Editing a minibinder against soluble cytochrome b562

The starting design is an 83-residue minibinder that lies against the helices of its target, soluble cytochrome b562 from Escherichia coli. All structures and effects described here come from computation, and none from experiment.

Target sequence: MAEELDESMQVLARNMSVLQSSMDKKELLEALDRMDDAVDESMKRLPESISPADEEGKNDYIKELQKLEKEIMLAKQKVLSGQLSDIPDSVNKMNKIRVEGHDKFR

Starting binder sequence: SMEREVENMLKFNFKAYKSYDVKDLERSEDEDEDNAVFEFTLVDEDGEEYDAKVKVNKENLYVKSLEIDGEDIDYRDVFYFIQ

Predicted starting complex, target first:
């Protein structure tokens, strides 16, 4: 659990910084794809704070990851349409999801 | 380069964490075969400075440890979305 979720969280951390630092469409799309995969993998695991029997906690965890997945999808659409100046706003929204997730699932 | 990517990762994540700025990043010779070590300065919103050190795996840049002012810090607090 910790090692697999841990790896997904590392992938997210690294690729978020690419979204902030890159102005290259290909680099941005690759980072977003890696983040999407990391979110998908995260959905297959539970953080230590949530027991397998806690259905409400599991639902809240999945819902939070779905918020992140949606922002990744929206960011991909911005890159594909050439709206690279709007990516910082996407990063800000993803950071708000990070703060929420830390508060809820630590 | 690894150094630039690490710097970008540190700057982004520490800013997001508590509005820290990162400066004076240098690669340390205090490395092992698998990991690189970087030393840097954190600057908080009040302008206070802290010495910091991070260890990352050379191949995937996974964070392995974080020290701030000589104290081991749980790097998950800085870098992770969940946990």
């Amino acid at each position: 659990m910790a090692e697999e979720l841990d790896e997904s969280m590392q992938v997210l951390a690294r690729n978020m910084s690419v979204l902030q630092s890159s102005m290259d469409k290909k680099e941005l799309l690759e980072a977003l794809d890696r983040m999407d995969d990391a979110v998908d993998e995260s959905m297959k695991r539970l953080p230590e704070s949530i027991s397998p029997a806690d259905e409400e906690g599991k639902n809240d965890y999945i819902k939070e990851l779905q918020k992140l997945e949606k922002e990744i999808m929206l960011a991909k659409q911005k890159v594909l349409s050439g709206q690279l100046s709007d990516i910082p706003d996407s990063v800000n929204k993803m950071n708000k999801i990070r703060v929420e997730g830390h508060d809820k699932f630590r | 380069s690894m150094e630039r990517e690490v710097e970008n990762m540190l700057k982004f994540n520490f800013k997001a964490y508590k509005s820290y700025d990162v400066k004076d990043l240098e690669r340390s010779e205090d490395e092992d075969e698998d990991n690189a070590v970087f030393e840097f300065t954190l600057v908080d919103e009040d302008g206070e400075e802290y010495d910091a050190k991070v260890k990352v795996n050379k191949e995937n840049l996974y964070v392995k440890s974080l020290e701030i002012d000589g104290e081991d810090i749980d790097y998950r607090d800085v870098f992770y979305f969940i946990q």

On the binder's first helix, Phe12 rests among target Met16, Ser17, Gln20, Val91 and Asn95. The binder loop from Asn60 to Val63 runs past target Glu7, Gln10 and Arg14. After the binder's second helix comes its tail, Tyr80 to Gln83, which covers a largely nonpolar patch including target Met9, Leu12, Met16, Leu68 and Phe105.

Round 1. Asn8His changes a first-helix residue that leans on target Ser21. The edit is predicted to impair binding and is dropped. Histidine meets the same serine, so the contacts do not explain the loss.

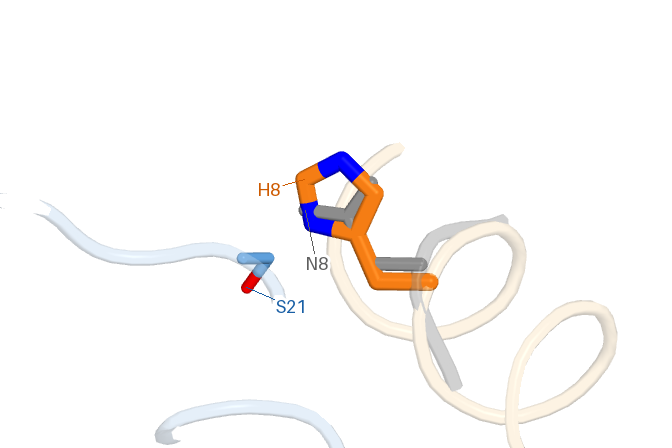
Asn8His beside target Ser21, with the old side chain gray, the new one orange and the target blue. Only one of the repeated predictions is pictured each time, with dashes for its possible hydrogen bonds; the text follows the consensus of the predictions, so the two can differ.

Round 2. Tyr62Met and Phe81Glu replace a loop ring lying on target Glu7 and Gln10 and a tail ring nestled among target Leu12, Met16, Leu68 and Arg98. Affinity is expected to fall sharply, and neither is kept. The variant cannot be placed reliably. A charge in the nonpolar patch is a plausible cause, though the edits are not separated.

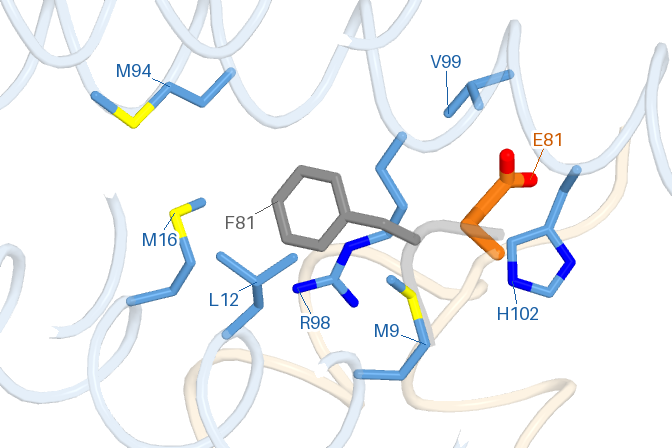
Phe81Glu, overlaid on the earlier design's pose, with target Met9, Leu12, Met16 and Arg98.

Round 3. Asp74Pro comes with Tyr80Arg. The aspartate grazes target Arg106, while the tyrosine covers target Asp6, Met9 and Gln10 and hydrogen-bonds to Asp6 and Gln10. The pair is predicted to impair binding and is set aside. Arginine forms a salt bridge with target Asp6 but leaves Gln10, and binder Glu5 loses its bridge to target Arg14. The new charge pair may not repay the missing ring.

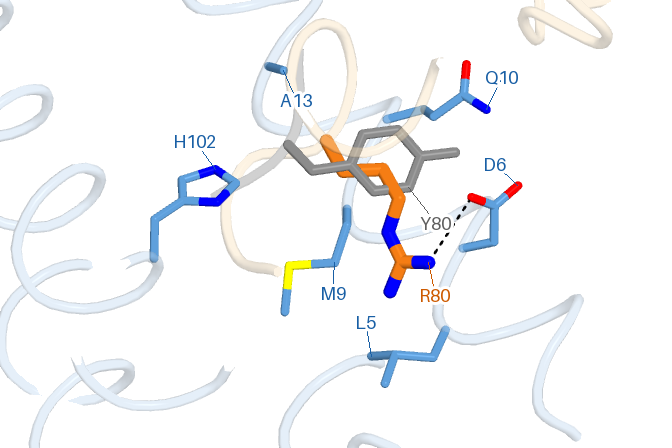
Tyr80Arg with target Asp6, Met9, Gln10 and His102.

Round 4. Tyr62Gly and Tyr80Gly remove the rings that cover the target helix from Asp6 to Gln10. This is expected to reduce affinity, so the starting design remains the running best. Binder Gly62 only skims the target, and Gly80 offers just a backbone hydrogen bond to target Arg98. Lost packing and a more flexible backbone probably both contribute.

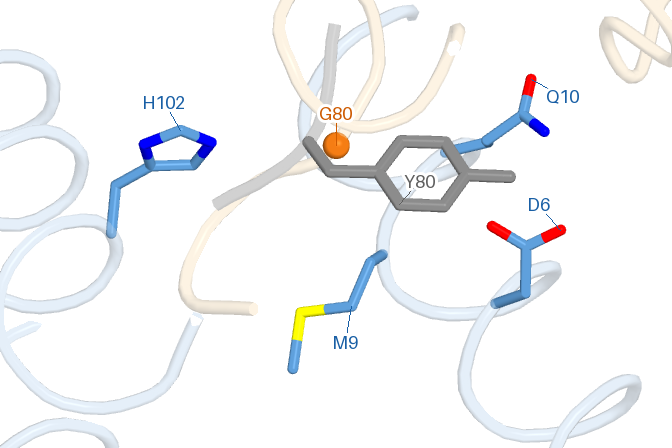
Tyr80Gly with target Asp6, Met9, Gln10 and His102.

Round 5. Ala16Asp alters a residue at the edge of target Asn95 and Arg98, and Gln83Asp alters one whose backbone bonds to target Arg106. Together they are predicted to impair binding severely and are discarded. No dependable complex emerges. Despite the nearby arginines, shedding water from the new carboxylates may cost more than charge attraction returns.

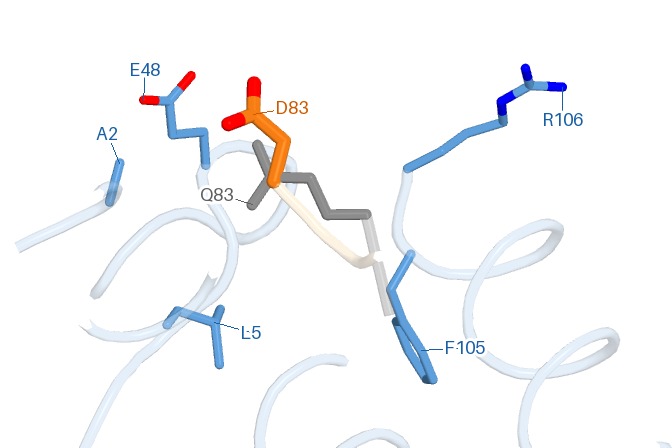
Gln83Asp with target Leu5, Glu48, Phe105 and Arg106.

Round 6. Phe12Tyr adds a hydroxyl to the ring seated against target Met16, Ser17, Gln20, Val91 and Asn95. The edit is predicted to improve binding, and this design becomes the running best. Tyrosine keeps most of the packing and hydrogen-bonds to target Asn95 and Arg98, while binder Ala16 settles against that arginine. The hydroxyl seems to suit the site's polar rim, outweighing losses such as binder Glu5's salt bridge.

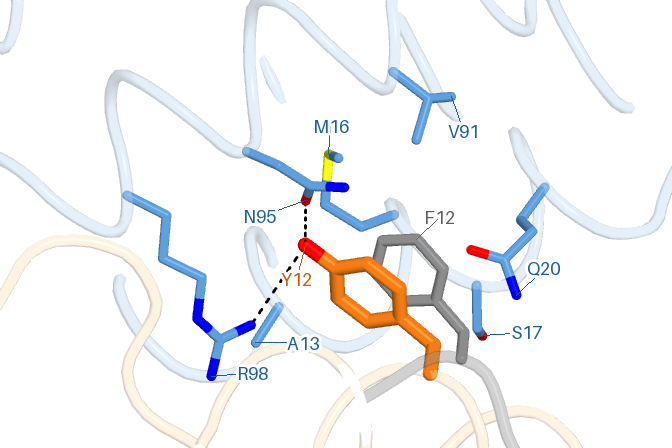
Phe12Tyr with target Met16, Ser17, Gln20, Asn95 and Arg98.

Round 7. Asn60Gln is paired with Arg76Asp. The asparagine's backbone bonds to target Arg14, and the arginine brushes target Glu48, His102 and Arg106. A large drop in affinity is expected, and both edits are left behind. With no trustworthy arrangement to inspect, one guess is that the new aspartate repels target Glu48.

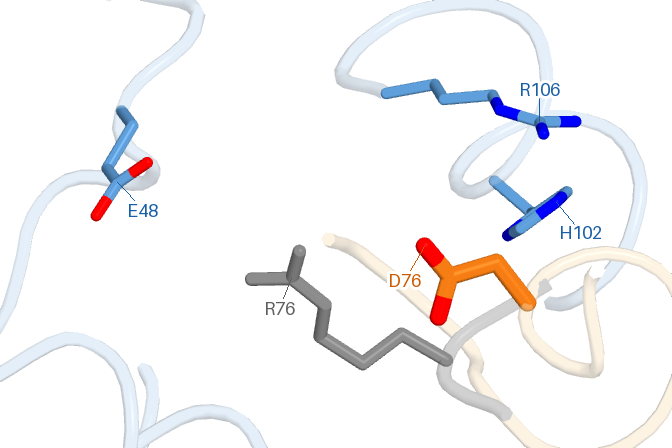
Arg76Asp with target Glu48, His102 and Arg106.

Round 8. Tyr62Trp enlarges a ring that now touches target Glu7, Gln10, Val11 and Arg14. It is expected to reduce affinity, so tyrosine stays. Tryptophan keeps only target Glu7 and Gln10, and binder Asn60 loses its backbone bond to target Arg14. The bulkier ring probably fits this helix face less snugly.

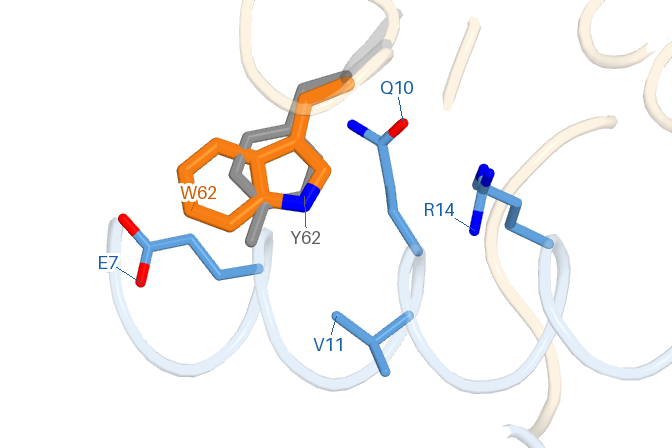
Tyr62Trp with target Glu7, Gln10, Val11 and Arg14.

Round 9. Phe81Val and Ile82Lys change neighbours in the tail. The phenylalanine's partners include target Leu12, Met16, Leu68 and Met94, while the isoleucine meets target Met9, Glu64, Leu65 and Ile97. Binding is predicted to be greatly impaired, and the pair is dropped. The variant's placement is uncertain, but a smaller side chain and a new charge both seem ill suited to this mostly hydrophobic surface.

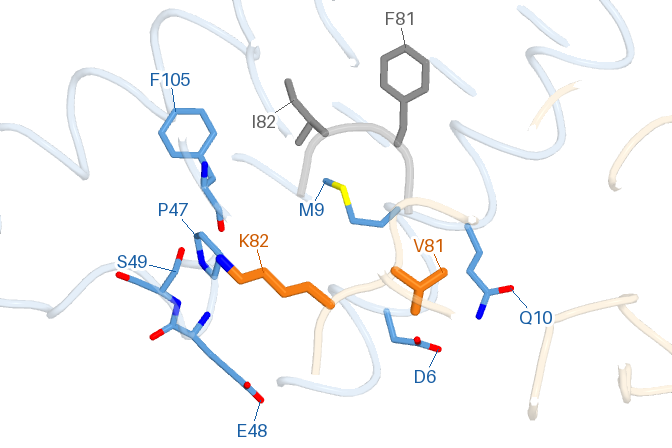
Phe81Val and Ile82Lys, overlaid on the earlier design's pose, with target Met9, Pro47 and Phe105.

Round 10. Phe79Thr replaces a ring in light contact with target Met9, Gln10, Ala13 and Arg98, and Ile82Asn replaces the isoleucine against target Met9, Leu65 and Ile97. The edits are expected to reduce affinity steeply and are not kept. The model settles on no clear binding mode. As in round 9, a polar residue at binder position 82 is a suspect, but again it does not come alone.

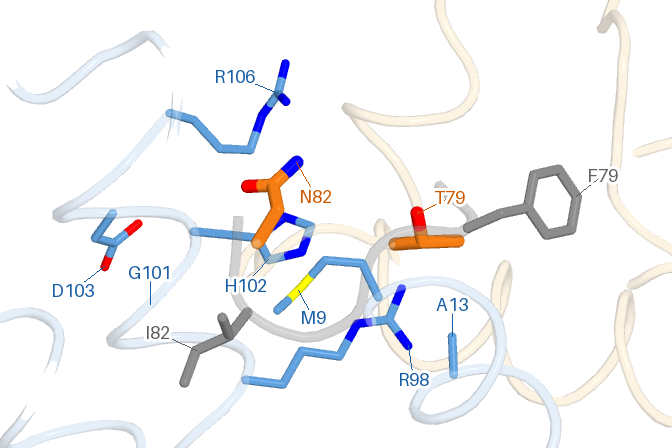
Ile82Asn and Phe79Thr, overlaid on the earlier design's pose, with target Met9, Ala13, Arg98 and His102.

Round 11. Ala16Val enlarges the residue against target Arg98, and Tyr62Phe takes the hydroxyl from the ring on target Glu7, Gln10, Val11 and Arg14. The pair is expected to enhance affinity and joins Phe12Tyr in the running best. Valine stays on target Arg98, and phenylalanine keeps its partners except target Arg14. Binder Glu5 regains its salt bridge, and binder Phe79 closes on target Ala13. Closer nonpolar packing may be responsible, through either edit or both.

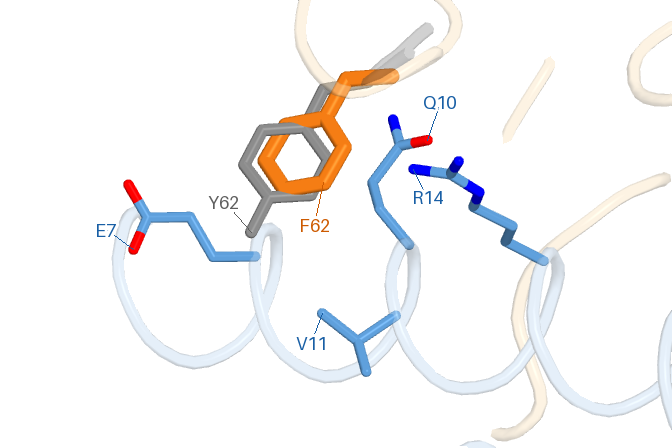
Tyr62Phe with target Glu7, Gln10, Val11 and Arg14.

Round 12. Tyr12Leu removes the ring that lies on target Met16, Ser17 and Gln20 and bonds to Asn95, while Val63His changes a residue whose backbone bonds to target Gln10. These edits are predicted to impair binding badly and are rejected. No reliable contacts can be read. Leucine lacks both the flat face and the hydroxyl, which may matter, and histidine could also disturb the loop.

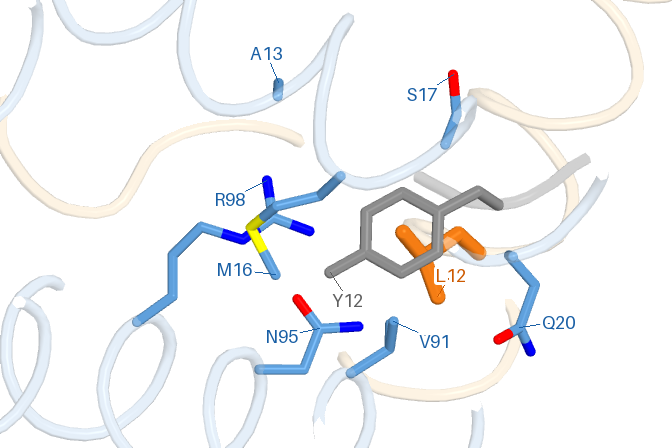
Tyr12Leu with target Met16, Ser17, Gln20 and Asn95.

Round 13. Tyr12Gln replaces the same ring, this time with Leu61Trp at a residue resting on target Arg14. Much weaker affinity is expected, so the running best stands. Glutamine reaches target Ser17 and Gln20 but not Met16 or Asn95, and tryptophan holds target Arg14 only by a backbone bond. Polarity alone apparently cannot stand in for tyrosine, although the loop edit may share the blame.

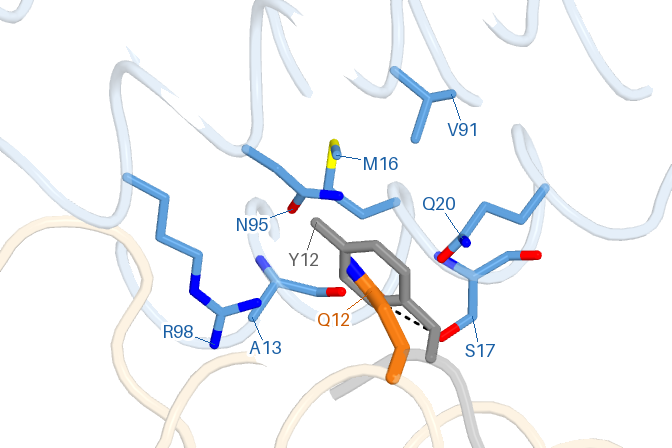
Tyr12Gln with target Met16, Ser17, Gln20 and Asn95.

Round 14. Asn13Tyr comes with Asp77Ser. The asparagine hydrogen-bonds to target Arg98 and the backbone of target Ala13, while the aspartate sits loosely by target His102 and Arg106. The pair is predicted to impair binding heavily and is dropped. Tyrosine lies on target Ala13 and bonds to Arg14's backbone but lets go of Arg98, and serine only grazes target His102. The small amide's link between target helices may be the main loss.

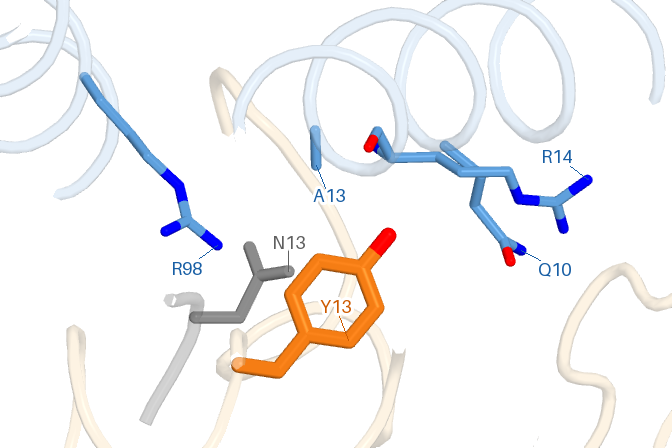
Asn13Tyr with target Gln10, Ala13, Arg14 and Arg98.

Round 15. Val78Met changes a residue whose backbone bonds to target Arg98, and Gln83Met changes one now hovering near target Leu5, Pro47 and Phe105. Predicted binding is essentially unchanged, and neither is carried forward. Binder Met78 keeps the backbone bond, while Met83 settles onto target Leu5, Met9 and Pro47. Losses elsewhere, including binder Asn13's bond to target Ala13, may cancel the added packing.

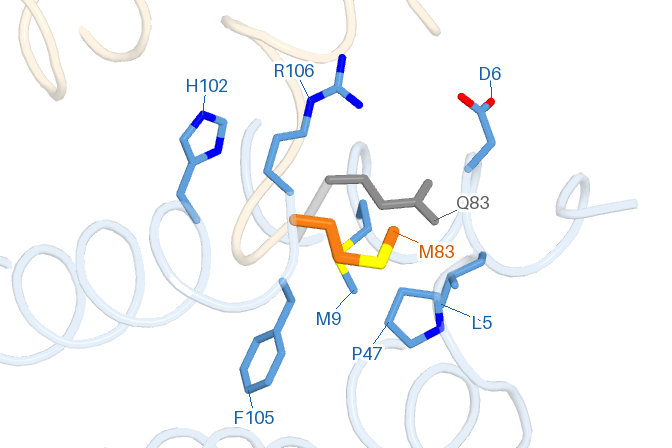
Gln83Met with target Leu5, Met9, Pro47 and Phe105.

Round 16. Tyr80Phe removes the hydroxyl from a ring hydrogen-bonded to target Asp6 and Gln10, and Gln83Leu replaces the loosely held glutamine near target Leu5 and Pro47. Binding is predicted to improve, and both enter the running best. Phenylalanine stays on target Asp6, Met9 and Gln10 and adds Met1. Leucine fits among target Met1, Leu5, Met9, Pro47, Tyr61 and Phe105. Fuller hydrophobic burial of the tail is the likely reason, though neither edit is tested alone.

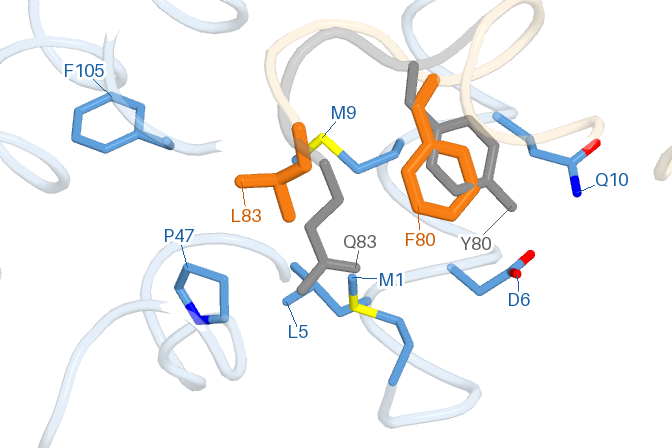
Tyr80Phe and Gln83Leu with target Met1, Leu5, Met9, Pro47 and Phe105.

Round 17. Phe80Leu and Phe81Leu replace the tail's rings, the first on target Met1, Asp6, Met9 and Gln10, the second among target Leu12, Met16, Leu68, Met94 and Arg98. They are expected to reduce affinity greatly and are discarded. Binder Leu80 moves to target Arg98 and Val99, and binder Leu81 to target Met9 and Gln10. This rearrangement suggests that the tail depends on size and shape as well as hydrophobicity.

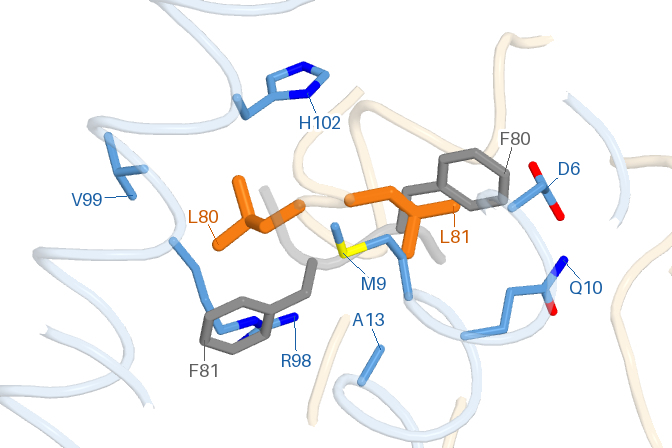
Phe80Leu and Phe81Leu with target Met9, Gln10, Arg98 and Val99.

Round 18. Phe62Thr replaces the ring on target Glu7, Gln10 and Val11, and Phe79Gln replaces one that skims target Met9, Gln10, Ala13 and Arg98. The pair is predicted to impair binding strongly and is not adopted. Both new side chains make only glancing contact, and binder Val16 and Val78 lose hold of target Arg98. Lost loop packing probably contributes, and binder Phe79 may help position its neighbours.

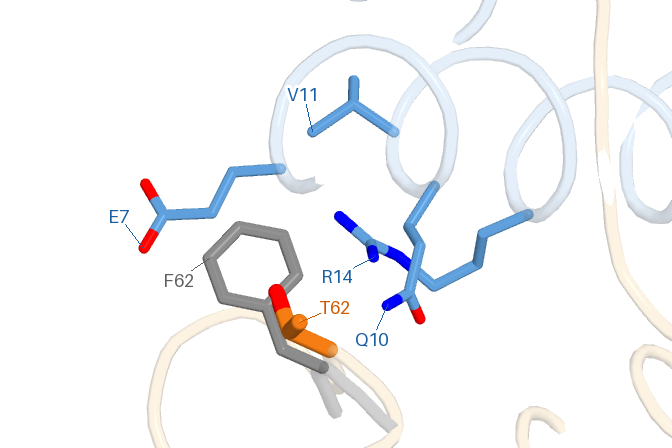
Phe62Thr with target Glu7, Gln10, Val11 and Arg14.

The best design overall comes from round 16 and carries Phe12Tyr, Ala16Val, Tyr62Phe, Tyr80Phe and Gln83Leu. It is predicted to bind far better than the starting design, and its interface is modelled with confidence.

Final binder sequence: SMEREVENMLKYNFKVYKSYDVKDLERSEDEDEDNAVFEFTLVDEDGEEYDAKVKVNKENLFVKSLEIDGEDIDYRDVFFFIL

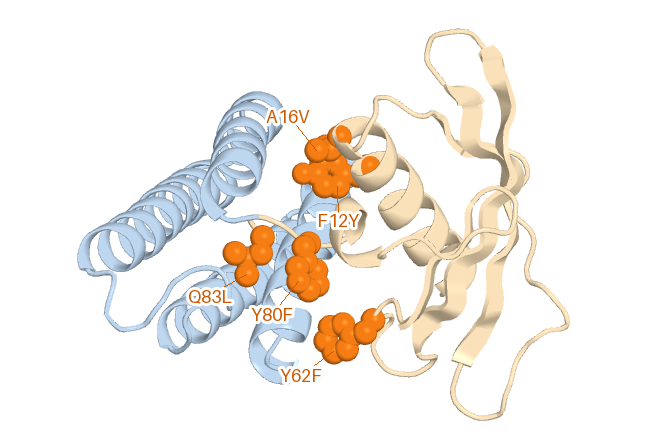
The whole final complex, with the target pale blue, the binder pale orange and side chains that differ from the start as orange spheres.

Against this target, the predictions favor a hydrophobic binder tail with phenylalanine at 80 and 81, isoleucine at 82 and leucine at 83. These side chains cover the surface around target Met9, Leu12, Leu68 and Phe105, while their backbone bonds to target Arg98, His102 and Arg106. On the binder's first helix, the favored residues are tyrosine at 12, which combines packing with bonds to target Asn95 and Arg98, a compact hydrogen-bonding asparagine at 13, and a small nonpolar residue such as valine at 16. Binder position 62 fares best with a single aromatic ring against target Glu7, Gln10 and Val11.

Most of these preferences rest on paired edits, so the clearest evidence is for tyrosine over phenylalanine at binder position 12 and against tryptophan at 62. More broadly, the predictions disfavor putting charges in the tail, trading the interface rings for smaller or nonaromatic polar side chains, and assuming that a residue is free to change because it makes little direct contact.